Interviewer: The target is a peptidase S24/S26A/S26B/S26C domain-containing protein from Pseudomonadota, with this sequence: MTEGCAANEPYALRVMGDSMEPEFPDGIVIIVEPGGVLQSGSYVVAMHEGQHIFRQLVIEEGERWLLCPLKEGYPTLEISGSSAIKGVVVQKAGRRRADRKHYY

The starting design is a 65-residue minibinder: GVMEIARELEKYPNDAEAAIEYLKRIAPSVPDAEVVEAFFLFARGLEEEKRREHIKAFFEWLNSQ

Predicted starting complex, target first:
Amino acid sequence: MTEGCAANEPYALRVMGDSMEPEFPDGIVIIVEPGGVLQSGSYVVAMHEGQHIFRQLVIEEGERWLLCPLKEGYPTLEISGSSAIKGVVVQKAGRRRADRKHYY
Amino acid sequence: GVMEIARELEKYPNDAEAAIEYLKRIAPSVPDAEVVEAFFLFARGLEEEKRREHIKAFFEWLNSQ
């Protein structure tokens, strides 16, 4: 039985790639809350053109919502608003104690 | 590894406290990526009510660290 009952529950994703370095290196695990508070600067998982992407949300004047990478060489993407956002990163965890961090 | 931890957690599908106590024994000071990943892999297979109980207990532990 498959269902969407996990839509509001937190979950973990492993970060693949380097677009969010140095803060989120490839292979780090993030904990995502779908109901987390959105504000400019939040780290988010969003749906863009049929794909999940991990970016920093920047909300600019005029209600411009931007999904920004942390590493140079990846495009900043504009989204239509909060409906594209699937959850907010609330923690990360890696192999070392120093990699553990809370974002709320 | 991840699969070994997830397999051990499956011994406690109805007892969130026992599951978290196991995790505390293998990661006493701070859960690392392996533990977090294994926990959510295990939780994904639980019935909805039990999953909520386990996730609540897990976050209580994470947030106490």

How does it sit on the target?

Designer: The prediction does not settle on a reliable placement for it. All structures and outcomes here are computed, with each change judged from a modelled interface rather than measured.

Interviewer: Each round makes a replacement in the best design so far, the current lead. What does Asn63Glu do in the binder's fourth helix?

Designer: Predicted binding is about the same, so the starting design stays. A neutral amide becomes a negative charge, but neither version is placed well enough to say what it meets.

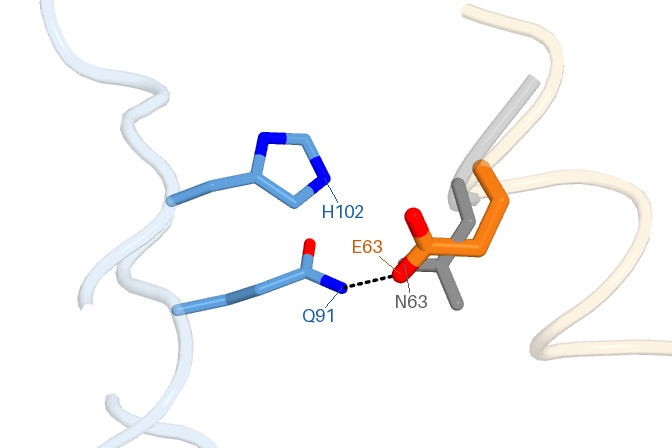
Binder replacement Asn63Glu, with the old side chain in gray, the new one in orange, and target Gln91 and His102 in blue. Here and below, any dashes link polar atoms that lie close in one sampled model; the text follows the consensus of the predictions, so the two can differ.

Interviewer: And Phe59Trp, in the same helix?

Designer: It is disfavored by the calculation and dropped. The larger ring may be hard to accommodate, though without a dependable pose for either design, that is a guess.

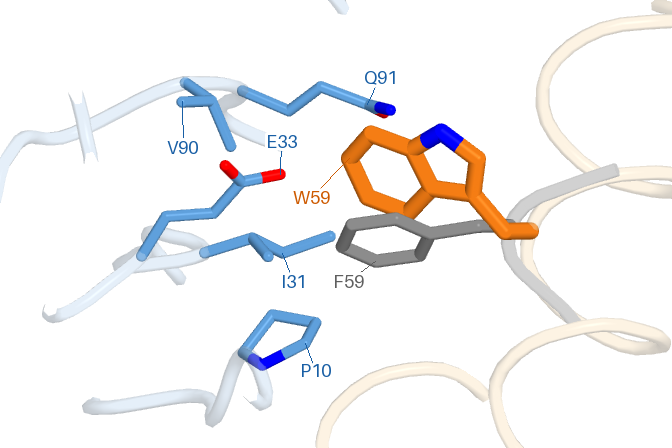
Binder replacement Phe59Trp, with target Pro10, Ile31 and Gln91.

Interviewer: What about Glu37Arg, in the third helix?

Designer: It comes out behind the starting design in the prediction. The charge flips from negative to positive, but the placement remains uncertain, so no particular contact can be blamed.

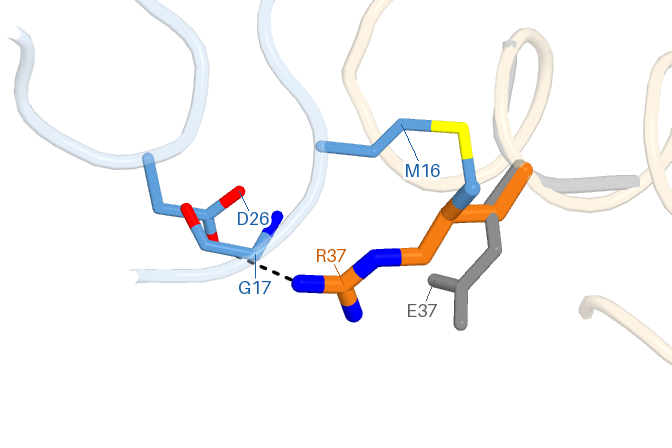
Binder replacement Glu37Arg, with the old binder laid onto the new pose and target Met16, Gly17 and Asp26 drawn.

Interviewer: What happens with Pro31Asp, in the loop before the third helix?

Designer: Predicted binding is far stronger, and this becomes the current lead. The binder now has a well-defined pose, with its Asp31 resting against Arg95 in a target loop. That loop is rich in arginine, so a negative charge plausibly suits it. Removing proline may also free the backbone to fit the loop, and this round cannot separate the two effects.

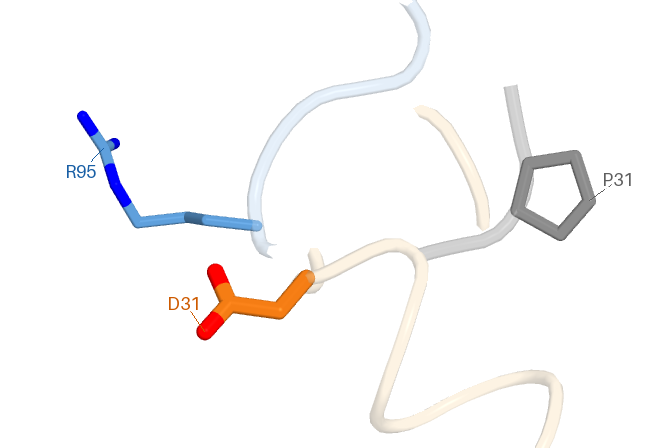
Binder replacement Pro31Asp, with the old binder laid onto the new pose and target Arg95 drawn.

Interviewer: How does Phe40Trp fare, in the third helix?

Designer: It is predicted to weaken binding greatly, so phenylalanine stays. Binder Phe40 lies against target Pro10, Tyr11, Ala12 and Ile31, a largely nonpolar patch. Tryptophan keeps only Tyr11 and Ala12, although binder Glu37 gains contact with target Arg14. The bigger ring probably cannot settle across the whole patch.

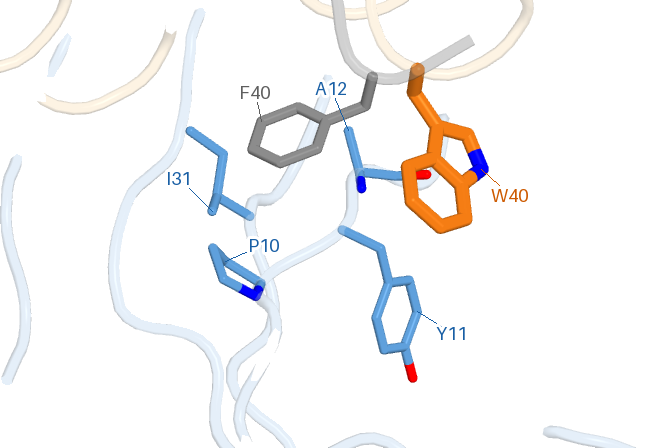
Binder replacement Phe40Trp, with target Pro10, Tyr11, Ala12 and Ile31.

Interviewer: And Asp32Gln, at the start of that helix?

Designer: The calculation disfavors it, and it is set aside. Binder Asp32 makes backbone hydrogen bonds with target Gly94 and Arg95, plus a salt bridge to target Arg100. Glutamine keeps the backbone bonds and leans on target Arg95 and Arg96, but loses the salt bridge. The added packing apparently cannot make up for the charge.

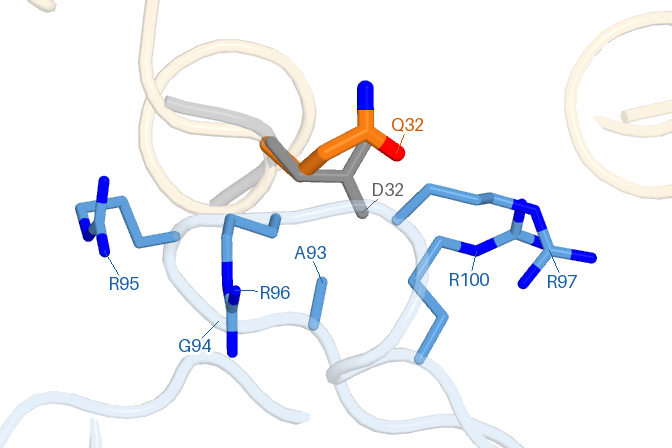
Binder replacement Asp32Gln, with target Gly94, Arg95, Arg96 and Arg100.

Interviewer: What does Phe59Leu do in the fourth helix?

Designer: It comes out ahead in the prediction and is carried forward. Phenylalanine presses against target Pro10 and Ile31, whereas leucine only grazes them, so extra contact does not explain the gain. A smaller nonpolar side chain may let the helix sit more comfortably, which would also fit the earlier result with tryptophan here.

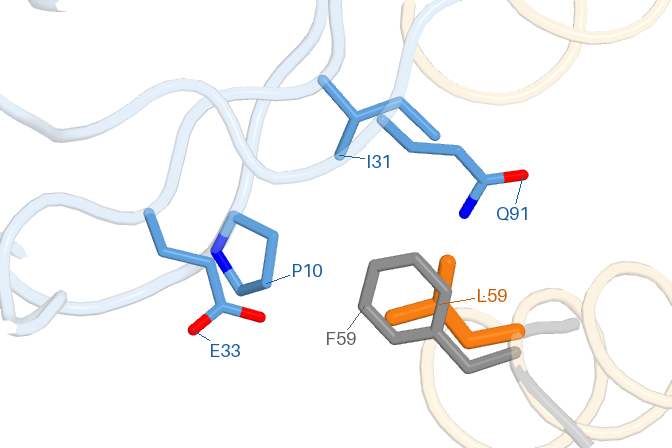
Binder replacement Phe59Leu, with target Pro10, Ile31 and Gln91.

Interviewer: And Leu62Tyr, a turn further along?

Designer: This is predicted to strengthen binding, and it joins the current lead. Leucine already lies against target Arg100 and hydrogen-bonds to it through the backbone. Tyrosine keeps both interactions and adds a side-chain hydrogen bond, a likely source of the gain. Elsewhere, binder Asp32 now meets target Arg96 and binder Ala33 meets target Ala93, while binder Gln65 eases away from target Arg97.

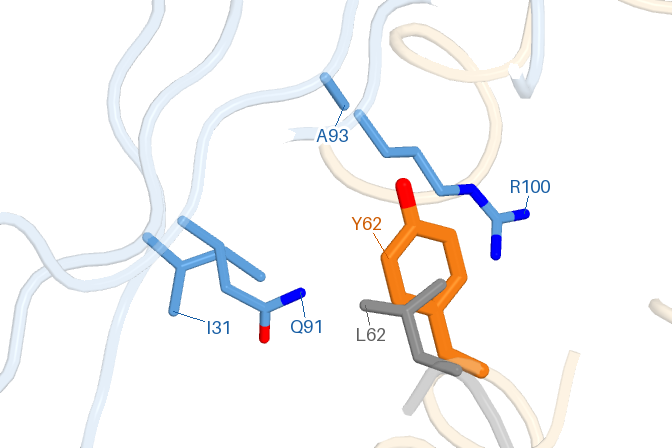
Binder replacement Leu62Tyr, with target Gln91, Ala93 and Arg100.

Interviewer: What about Ala33Glu, early in the third helix?

Designer: Predicted binding is weaker, so alanine remains. It nestles against target Val29, Ala93 and Gly94, with a backbone hydrogen bond to Gly94. Glutamate retains all that and reaches target Arg95, while binder Tyr62 gains contact with target Gln91. The contacts alone do not explain the loss, but fitting a long, charged side chain into a snug nonpolar spot may be costly.

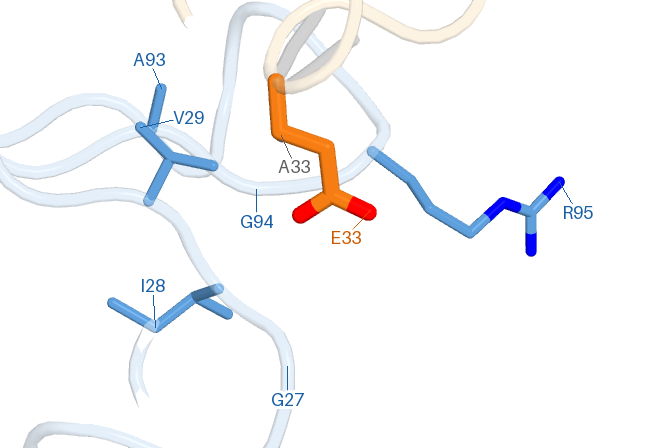
Binder replacement Ala33Glu, with target Val29, Ala93, Gly94 and Arg95.

Interviewer: How does Asp32Gly compare with the current lead?

Designer: It falls behind in the prediction. The backbone hydrogen bond to target Arg95 survives, but the contact with Arg96 and the salt bridge to Arg100 go, and binder Ala33 loses target Ala93. Glycine and glutamine both give up that salt bridge, which suggests the negative charge matters here.

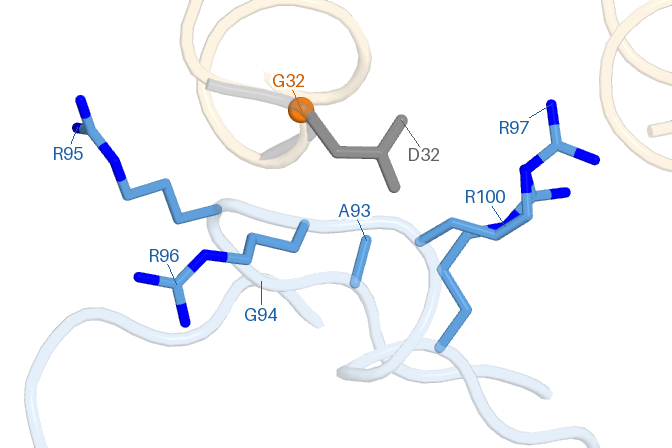
Binder replacement Asp32Gly, with target Ala93, Arg95, Arg96 and Arg100.

Interviewer: And Gln65Asn, at the binder's C-terminus?

Designer: The prediction is essentially unchanged, and the current lead stands. Glutamine only brushes target Arg97 and Arg100. Asparagine makes a backbone hydrogen bond to Arg97, and binder Glu48 picks up target Cys5. A bond at a presumably mobile chain end may be worth little.

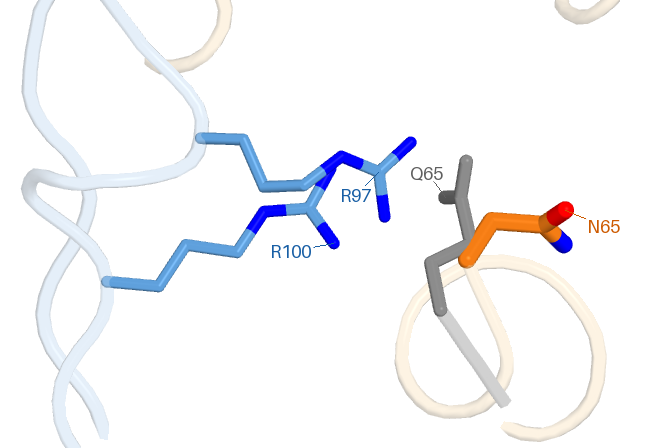
Binder replacement Gln65Asn, with target Arg97 and Arg100.

Interviewer: What comes of Arg51His, in the fourth helix?

Designer: It comes out level in the prediction and is not adopted. Arginine lies against target Glu9 and forms a salt bridge with it, while histidine keeps only the packing. This bridge seems dispensable, perhaps because water competes for the charges.

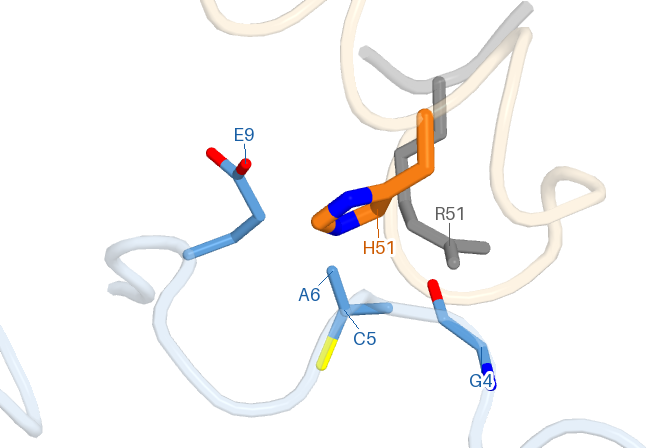
Binder replacement Arg51His, with target Cys5, Ala6 and Glu9.

Interviewer: And Arg44Val, toward the end of the third helix?

Designer: The calculation has no real preference, so arginine stays. Neither side chain makes a consistent contact with the target, which probably explains why such different chemistry is tolerated.

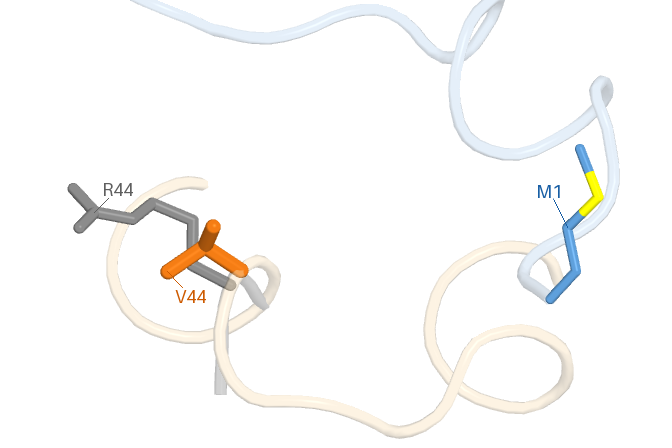
Binder replacement Arg44Val, with target Met1.

Interviewer: What does Glu48Ala do, early in the fourth helix?

Designer: Predicted binding holds steady, and the current lead is kept. Glutamate skims target Ala6, and alanine skims target Glu9. At this edge of the interface there seems to be little to lose by trimming the side chain.

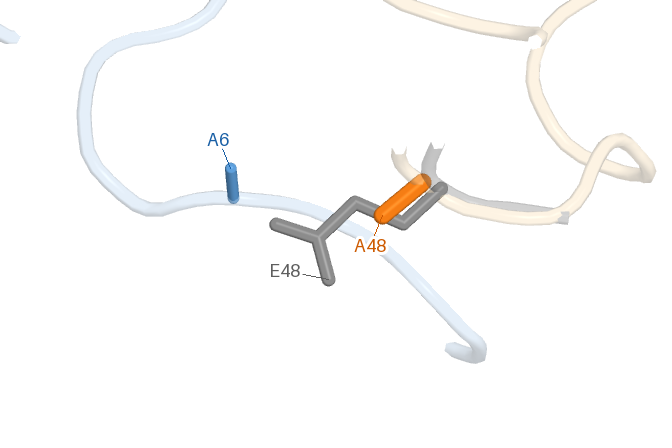
Binder replacement Glu48Ala, with target Ala6.

Interviewer: And Glu48Asn at the same position?

Designer: It roughly ties in the prediction, so glutamate remains. The faint contact again shifts from target Ala6 to Glu9. Binder Arg52 also gains packing and a salt bridge with that Glu9, without evident benefit.

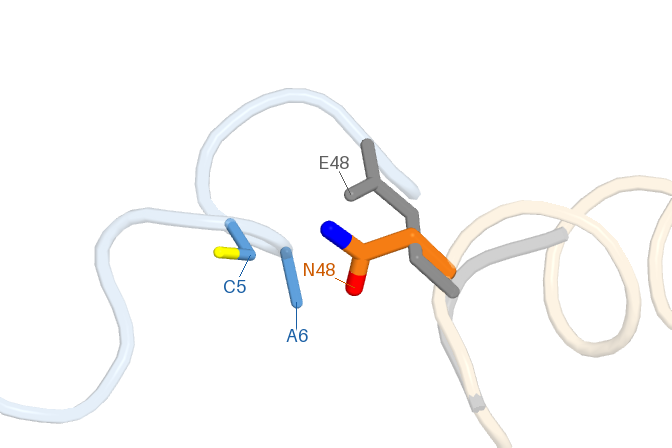
Binder replacement Glu48Asn, with target Cys5 and Ala6.

Interviewer: What about Arg52Pro, in that helix?

Designer: It is neither favored nor disfavored by the calculation, and is not carried forward. Arginine hardly reaches target Glu9, whereas proline sits against it, and binder Asp31 gains a salt bridge to target Arg95. Proline usually strains a helix, so gains and costs might cancel, but the contacts do not settle that.

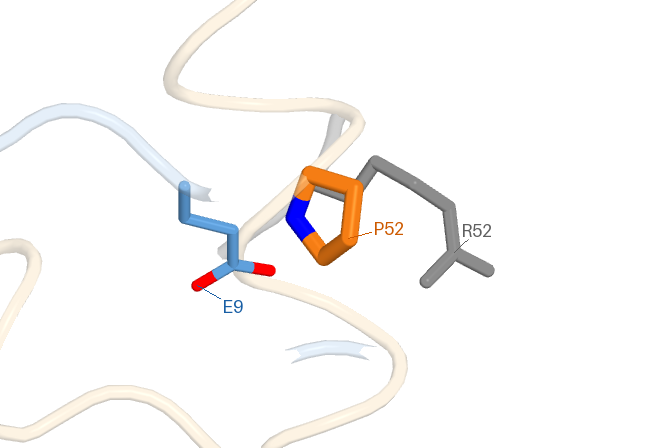
Binder replacement Arg52Pro, with target Glu9.

Interviewer: How does Asn63Leu fare, near the end of the fourth helix?

Designer: It is predicted to weaken binding, and asparagine stays. Asparagine hydrogen-bonds to target Gln91, while leucine can only rest against it. Binder Asp32 shifts its packing from target Arg96 to Arg100, binder Tyr62 gains target Gln91, and binder Glu37 loses its packing against target Arg14. A polar side chain seems preferable here. That fits the tolerance of glutamate earlier, although that design had no reliable pose.

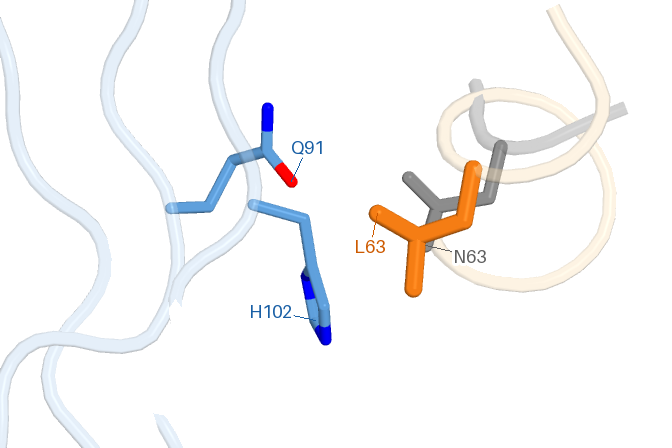
Binder replacement Asn63Leu, with target Gln91 and His102.

Interviewer: Which design ranks highest overall?

Designer: The one carrying Pro31Asp/Phe59Leu/Leu62Tyr. Its predicted binding is far stronger than the starting design's, and its interface is modelled with confidence. Its sequence is: GVMEIARELEKYPNDAEAAIEYLKRIAPSVDDAEVVEAFFLFARGLEEEKRREHIKAFLEWYNSQ

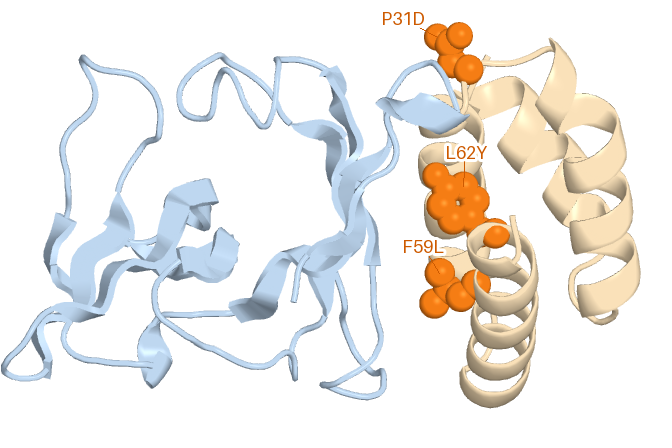
The whole final complex, with the target in pale blue, the binder in pale orange, and the Pro31Asp/Phe59Leu/Leu62Tyr side chains as orange spheres.

Interviewer: So what does this target want from a binder?

Designer: The predictions favor aspartates at binder positions 31 and 32, facing the target's arginine-rich loop. Binder Asp31 lies against target Arg95, Asp32 pairs with target Arg100, and the backbone at binder positions 32 and 33 hydrogen-bonds to that loop. They also favor tyrosine at binder position 62, both packing against and bonding to target Arg100, and a polar side chain such as asparagine at 63 for target Gln91. Binder Glu37 forms a salt bridge with target Arg14 in the final model, which may be why arginine is disfavored at 37.

Against the target's nonpolar surface, the predictions favor careful sizing: a small alanine at binder position 33, phenylalanine at 40, and leucine over an aromatic ring at 59. Binder Val36 covers target Val29 and Ile31, and binder Ile55 meets target Pro10, though neither is varied here. The replacements at binder positions 44, 48, 51, 52 and 65 make little predicted difference, even when contacts are added.

The calculations argue against proline at binder position 31, losing the charge at 32, glutamate at 33, reversing the charge at 37, tryptophan at 40 or 59, and leucine at 63.